Mutations in a minibinder designed against LptC

The target is the LPS export ABC transporter periplasmic protein LptC, from Bacteria division TA06.

Target sequence: MWIERSRAEVRCAVFLMAGVLAAAGCSGQGRDREEATAGTPIPDHVIEGFVLVETVSGERRWVLAAERAISYEDANEIYTFDVTIDFYDEEGEHYSRLTAARGTYDSITSDMEAIGEVVVTSDRGAVLETERLRWSNSEARITSNGPVRITKDDAVLTGRGFESDPSLEHISIKEDFRAVTRVSPDGE

Starting binder sequence: QNDEELTLEASIIDDVLVLKVRLGDDEEVIVMDDEDNEEELEKYLEFFSKKLEPDLTVEIRKRR

A model of the two together, with the target as the first chain:
Amino acid sequence: MWIERSRAEVRCAVFLMAGVLAAAGCSGQGRDREEATAGTPIPDHVIEGFVLVETVSGERRWVLAAERAISYEDANEIYTFDVTIDFYDEEGEHYSRLTAARGTYDSITSDMEAIGEVVVTSDRGAVLETERLRWSNSEARITSNGPVRITKDDAVLTGRGFESDPSLEHISIKEDFRAVTRVSPDGE
Amino acid sequence: QNDEELTLEASIIDDVLVLKVRLGDDEEVIVMDDEDNEEELEKYLEFFSKKLEPDLTVEIRKRR
Repeated sequence: MWIERSRAEVRCAVFLMAGVLAAAGCSGQGRDREEATAGTPIPDHVIEGFVLVETVSGERRWVLAAERAISYEDANEIYTFDVTIDFYDEEGEHYSRLTAARGTYDSITSDMEAIGEVVVTSDRGAVLETERLRWSNSEARITSNGPVRITKDDAVLTGRGFESDPSLEHISIKEDFRAVTRVSPDGE
Repeated sequence: QNDEELTLEASIIDDVLVLKVRLGDDEEVIVMDDEDNEEELEKYLEFFSKKLEPDLTVEIRKRR
């Protein structure tokens, strides 16, 4: 088993001095916490076929798959491309799938964002479409600030500003609410 | 014999929630200024919610 070192010390290579004793040269500029290290050749990671699984109490909560992911050593975000996220309920049963052109995953908070042609398809056939969808892991809440469209069969709901609980059972629309469906002439 | 289109639109006009319900060529405007009208809004929202998912609840966030 190996321990990598990602190289913080490259910073010192740029610099000179330890300076502790009049020996001049000091470790120099101390250590700027974000500094020069950012300018050194710290490896970026590019991962093909990226998969991330989150579990809660032993059950899968969601599985993110991306064709490509990019991370930087000094950043907490993972950038994903061609994203698919599968969601599971408390019993471990699948209930919906999200796809998007891009996304981000915050490795500290587990927050996620899906961006570009975001489509959520429930296992019961409802389809939610928006341009950007945010998951707040700590609040267990899904939001979008832009237009949203939800369809199933001949029913269409649209609005702007979307908030929901994680099981999509309580949806709040902020403005521009419109819903349309077809009904038979004598069907109440 | 032909199905008709039912449309529900909600907007805030002068700080009052106004609901427009249209069936075919017939339109009704409901102003949310008493309890009976709020109950009617909830019935329309429930109808549309259940068309999308059996357990779905949709609400319109009031500015208040």

All structures and outcomes described here are computed predictions, and none has been measured in the laboratory.

Trial 1 makes P54I in a binder loop, where the proline only grazes target Arg124. The variant ranks far higher than the starting design and becomes the parent. Ile54 packs against target Ile171, and the pose shifts, with binder Asp55 now pairing its backbone with target Glu169. Isoleucine probably helps by covering a hydrophobic side chain and by freeing the backbone from the proline ring.

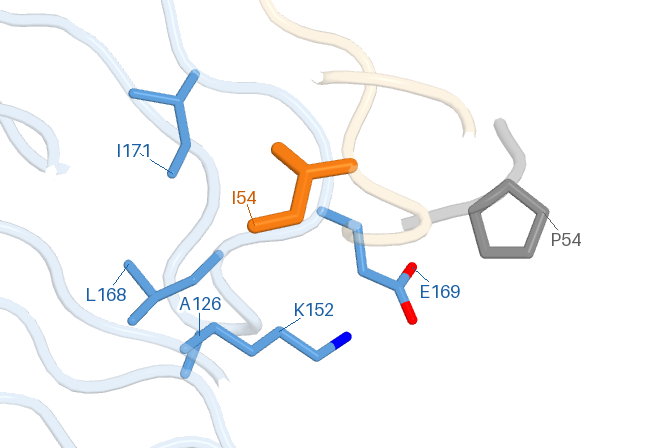
P54I (old side chain gray, new orange, target blue), with the old binder overlaid on the new pose near target Lys152, Glu169 and Ile171. Each close-up shows one of several predicted models, with close polar atoms joined by dashes; the text goes by what most predictions agree on, which may be fewer bonds.

Trial 2 combines F47L and F48V in the binder helix, where Phe47 touches target Val183 and Glu188, and Phe48 touches Ala179 and Thr181. The variant ranks level with the parent, which is kept. Leu47 retains Val183, while Val48 hardly reaches the target, suggesting that neither ring is essential.

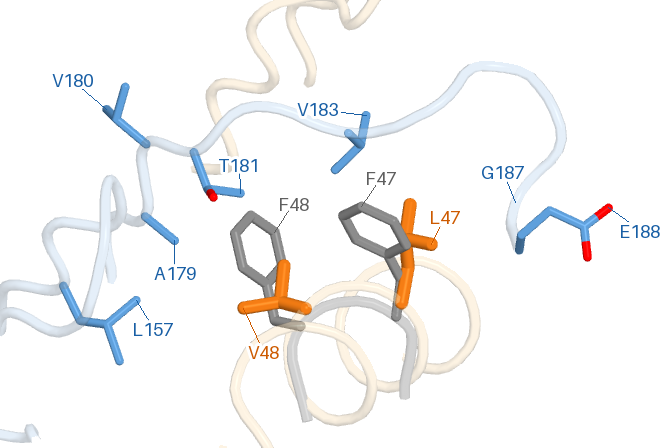
F47L and F48V with target Ala179, Thr181, Val183 and Glu188.

Trial 3 pairs T7V with F48Y. Thr7, in the binder's first strand, rests on target Arg178 and Val180, and Phe48 on Ala179 and Thr181. The score is essentially unchanged, and the parent stays. Val7 keeps the contacts of the similarly shaped threonine. Tyr48 adds a hydrogen bond to the target backbone at Ala179, with no evident net benefit.

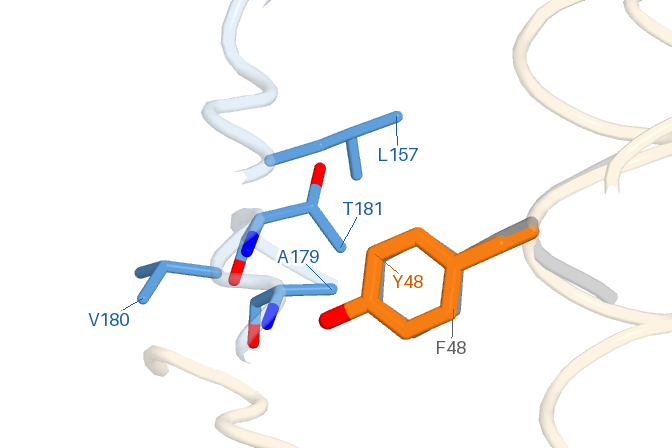
F48Y with target Ala179, Val180 and Thr181.

Trial 4 introduces E5Q and L52I. Strand residue Glu5 lies on target Val180, while helix residue Leu52 packs against target Lys152, Ala155 and Leu157. Neither outperforming nor underperforming in silico, the variant is set aside. Gln5 keeps Val180, and Ile52 holds Lys152 but loses Ala155 and Leu157. The glutamate's charge and the leucine's full reach both appear dispensable.

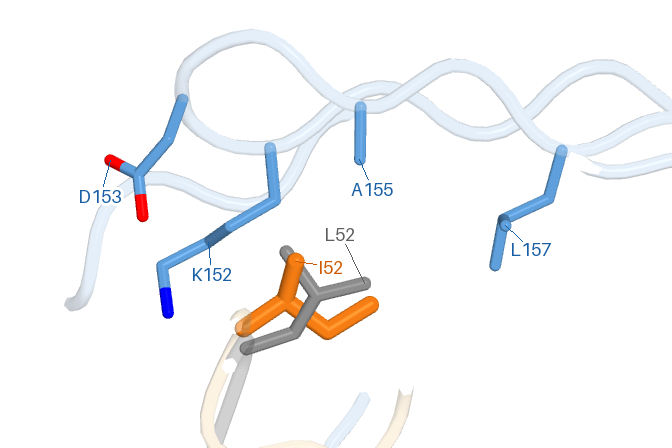
L52I with target Lys152, Ala155 and Leu157.

Trial 5 tests N2D and L6G. Asn2, near the binder's N-terminus, brushes target Pro185. Leu6 pairs its backbone with target Thr181 and packs on Val183. The result ties with the parent, which remains in place. Asp2 has no stable contact, and the strand pairing rearranges: Gly6 bonds to Val183, binder Leu8 to Thr181, and binder Glu5 forms a salt bridge with target Arg182. These contacts may offset the missing leucine side chain.

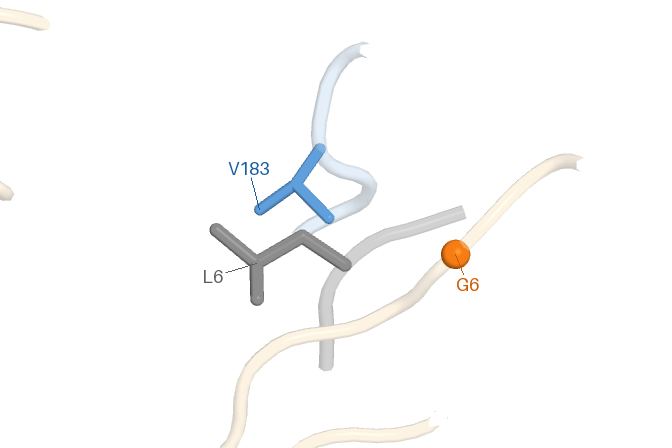
L6G near target Val183, with the old binder overlaid on the new pose.

Trial 6 makes A10I and F48L. Strand residue Ala10 both pairs with and packs on target Phe177, and Phe48 lies against Ala179 and Thr181. This variant is a better predicted binder and becomes the parent. Ile10 keeps both interactions, Leu48 touches Phe177, Ala179 and Thr181 only lightly, and binder Leu6 gains packing on Thr181. A larger, strand-favoring residue beside Phe177 is a plausible cause, but the effects of the two mutations cannot be separated.

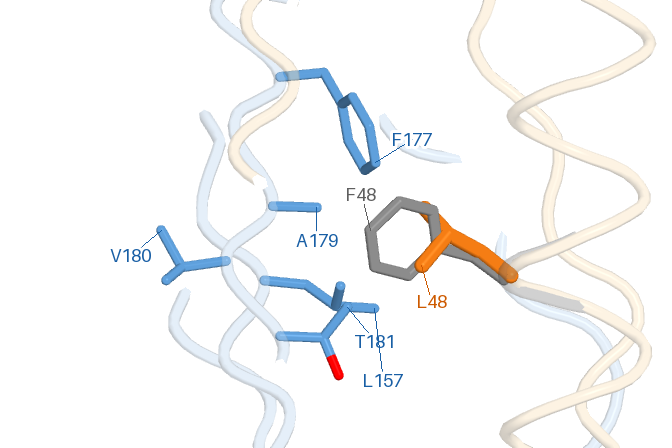
F48L with target Phe177, Ala179 and Thr181.

Trial 7 alters the binder's first strand with E4V, L8I and I10V. The old residues form backbone hydrogen bonds with target Val183, Ala179 and Phe177, respectively, and Ile10 also packs on Phe177. The variant outperforms the parent in silico and replaces it. All of these interactions persist, so the contacts do not explain the gain. The added β-branched residues at positions 4 and 8 may stabilize the strand, although no mutation is tested alone.

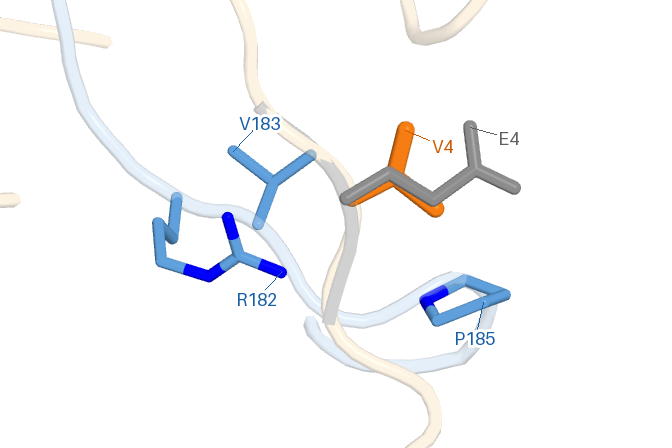
E4V with target Arg182, Val183 and Pro185.

Trial 8 places E59P in the loop after the binder's fourth strand, where the glutamate bonds through its backbone to target Ile173 and packs on Lys174. The ranking barely moves, and the parent is retained. Pro59, which has no amide hydrogen, loses the bond but still touches Lys174. This end of the pairing seems to contribute little.

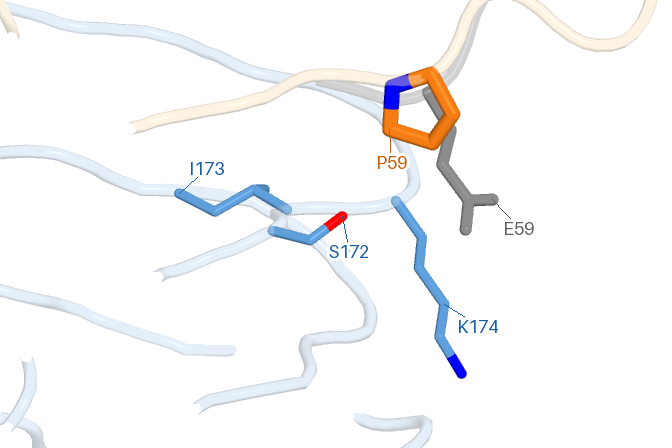
E59P with target Ser172, Ile173 and Lys174.

Trial 9 combines I8W, E9V and D55N across both binding strands. Ile8 pairs with target Ala179, Glu9 forms a salt bridge with target Arg178, and Asp55 pairs with target Glu169 and Ile171 while hydrogen bonding to His170. The variant is far inferior by the score and is discarded. Backbone pairing survives, but Val9 loses the salt bridge, Asn55 loses the His170 bond, and binder Leu48 leaves Phe177. The lost polar interactions, crowding by tryptophan, or both could be responsible.

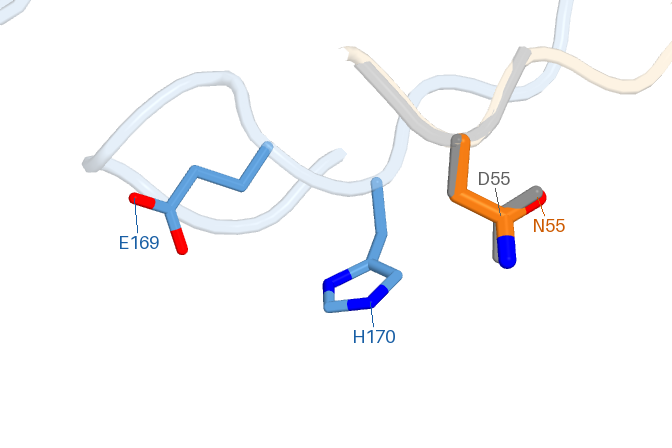
D55N with target Glu169 and His170.

Trial 10 introduces L48K, I54M and L56F. Leu48 packs on target Phe177, Ile54 on Lys152 and Ile171, and fourth-strand Leu56 on Leu157, Ile171 and Phe177. The variant ranks far lower, so the parent stands. No reliable pose is predicted, leaving the new contacts unknown. A charge and a bulky ring may fit poorly on this largely hydrophobic surface, but no single mutation can be blamed.

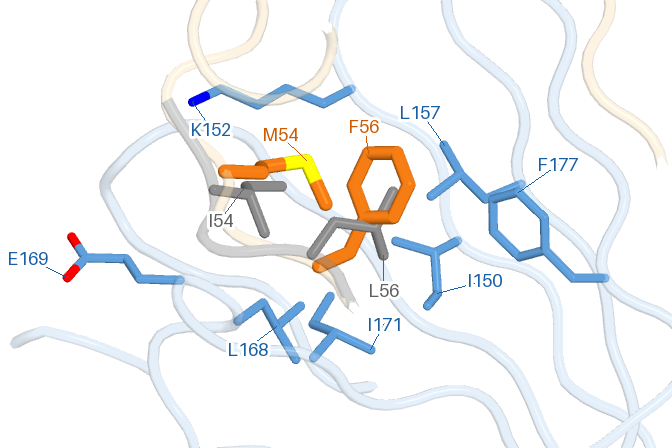
I54M and L56F with target Lys152, Leu157, Ile171 and Phe177.

Trial 11 makes Q1N and L56I. The binder's terminal Gln1 has no lasting target contact, whereas Leu56 touches Leu157, Ile171 and Phe177. The variant performs on a par with the parent and is not adopted. Asn1 remains free, and Ile56 keeps Leu157 and Phe177 but not Ile171. An aliphatic side chain of the same size appears sufficient.

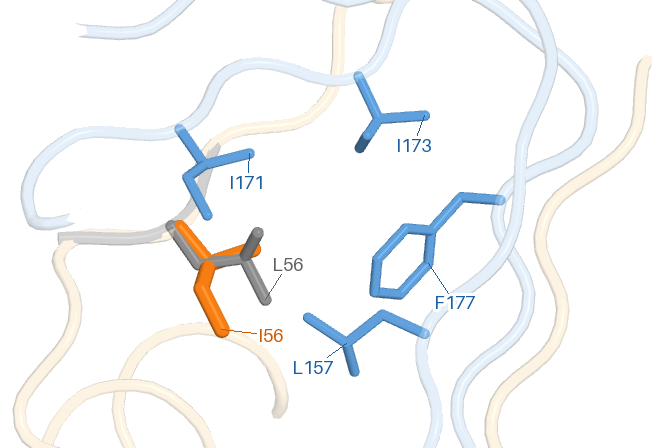
L56I with target Leu157, Ile171 and Phe177.

Trial 12 applies D55K and T57F to the binder's fourth strand. Both old residues pair with the target backbone, and Asp55 also hydrogen bonds to His170 and Thr57 to Ser172. The score shows no real difference, and the parent continues. Lys55 and Phe57 keep the backbone pairing and pack on His170 and Ser172 without the other hydrogen bonds. Tolerance of such different residues suggests that the backbone matters most here, and makes D55N a less likely cause of the drop in trial 9.

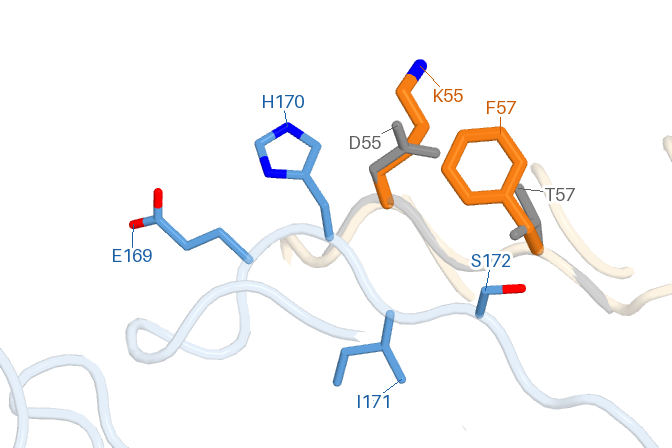
D55K and T57F with target Glu169, His170, Ile171 and Ser172.

Trial 13 tests R22F, L45P and L56F. Arg22, in the binder's second strand, sits near the like-charged target Arg178. Helix residue Leu45 packs on target Phe177, as does Leu56, which also touches Leu157 and Ile171. The variant is a much poorer predicted binder and is dropped. Phe22 and Pro45 make no stable contacts, and Phe56 loses Phe177. Proline may distort the helix, outweighing any relief of charge repulsion. L56F is also suspect, given trial 10, but is not isolated in either case.

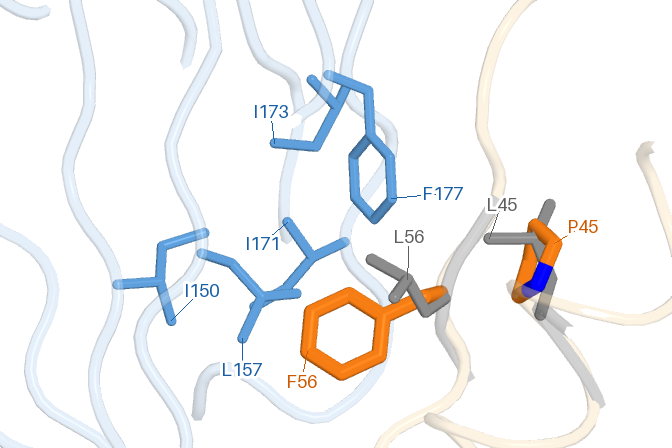
L56F and L45P with target Leu157, Ile171 and Phe177.

Trial 14 makes V16I in the binder's second strand, at a position with no consistent target contact. The variant ranks about equally, leaving the parent unchanged. Ile16 likewise stays clear of the target, as expected for a conservative change outside the interface.

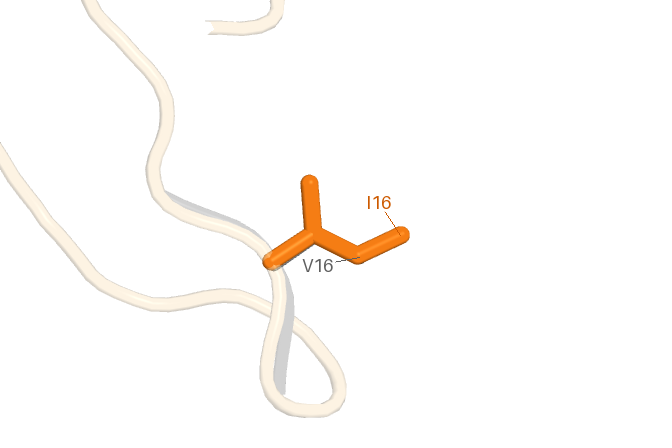
V16I, with no target residue close enough to be drawn.

Trial 15 combines L52K, D55E and L56I. Leu52 packs on target Lys152, Ala155 and Leu157, Asp55 hydrogen bonds to His170, and Leu56 touches Leu157, Ile171 and Phe177. The variant underperforms by a wide margin in silico and is not kept. Lys52 loses Leu157 and forms a salt bridge with target Asp154, while binder Lys51 loses its own bridge to that residue. Glu55 gives up the His170 bond, and Ile56 loses Ile171. Since L56I and a charge reversal at position 55 are tolerated in earlier trials, lysine at the hydrophobic position 52 is the likeliest cause, though a combined effect is possible.

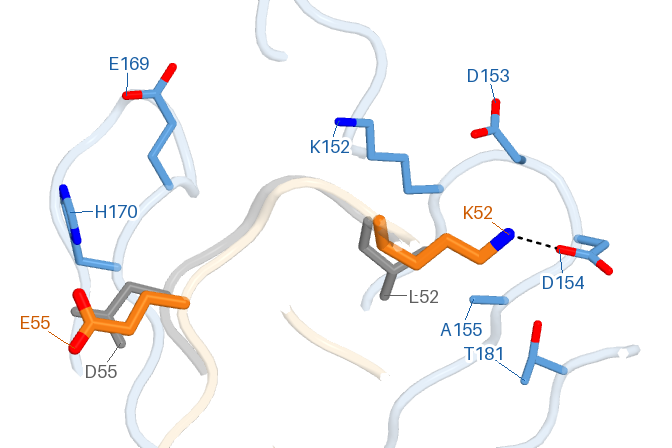
L52K and D55E with target Lys152, Asp154, Ala155 and His170.

Trial 16 places N2S and D3P in the binder's N-terminal loop. Asn2 skims target Val183 and Pro185, and Asp3 packs on Arg182 and Val183 with a backbone hydrogen bond to Arg182. The variant is indistinguishable by the score, so the parent is kept. Ser2 makes no stable contact and Pro3 retains only the hydrogen bond, implying that packing here adds little.

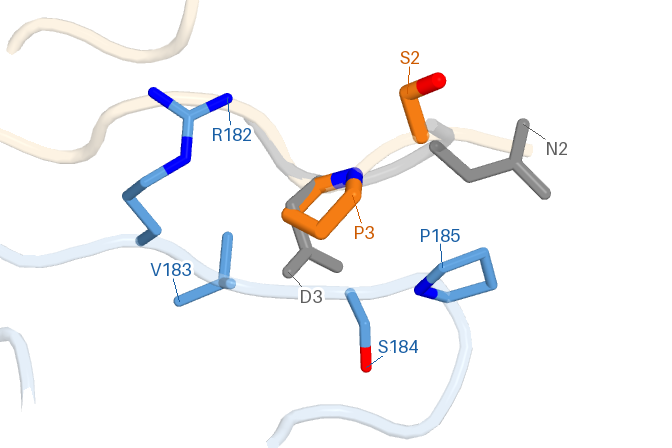
N2S and D3P with target Arg182, Val183 and Pro185.

Trial 17 makes L6K in the binder's first strand, where the leucine pairs with target Thr181 and packs on Thr181 and Val183. The variant ranks far lower and is rejected. Lys6 keeps the backbone bond and the Val183 contact but no longer packs on Thr181. Because glycine is tolerated in trial 5, albeit in an earlier parent and with rearranged pairing, the cost more likely comes from a charge in a nonpolar site than from lost packing alone.

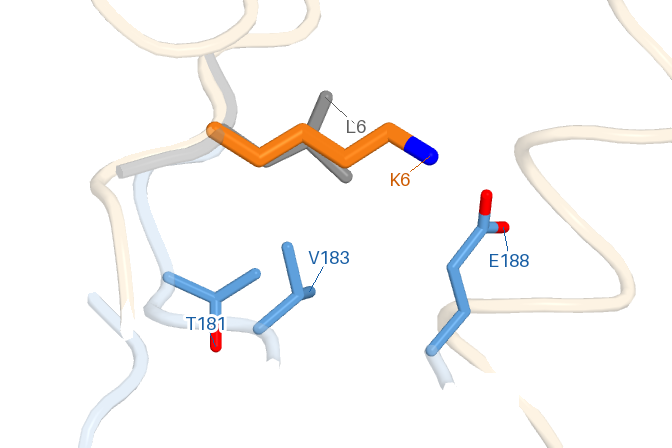
L6K with target Thr181, Val183 and Glu188.

The best design overall comes from trial 7 and differs from the start by E4V, L8I, A10V, F48L and P54I. It ranks far higher than the starting design, and its interface is predicted with confidence.

Final binder sequence: QNDVELTIEVSIIDDVLVLKVRLGDDEEVIVMDDEDNEEELEKYLEFLSKKLEIDLTVEIRKRR

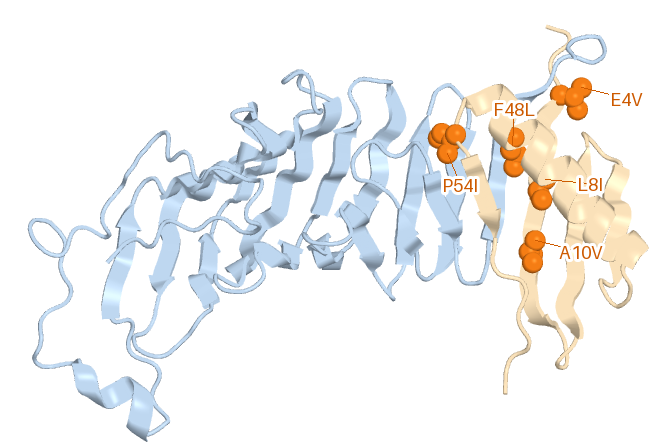
The final complex, with the target pale blue, the binder pale orange and side chains that differ from the start as orange spheres.

The predictions favor a binder that pairs backbones with two stretches of LptC: binder positions 4 to 10 with target Phe177 to Val183, and positions 55 to 59 with target Glu169 to Ile173. The first stretch appears to suit valine or isoleucine at binder positions 4, 8 and 10. Along the second, positions 55, 57 and 59 accept quite different side chains.

Between these strands, the predictions favor medium-sized aliphatic residues. The clearest gain comes from isoleucine instead of proline at position 54, against target Ile171. Leucine at 6 covers target Thr181 and Val183, leucines at 45 and 48 meet Phe177, and leucine or isoleucine serves at 52, beside Lys152, and at 56, against Leu157 and Phe177. The salt bridges from binder Glu9 to target Arg178 and from binder Lys51 to target Asp154 may be worth keeping, although neither is tested alone.

The clearest change to avoid is lysine at position 6. Lysine at 48 or 52, tryptophan at 8, proline at 45 and phenylalanine at 56 also warrant caution, but each appears only alongside other mutations in much poorer predicted binders.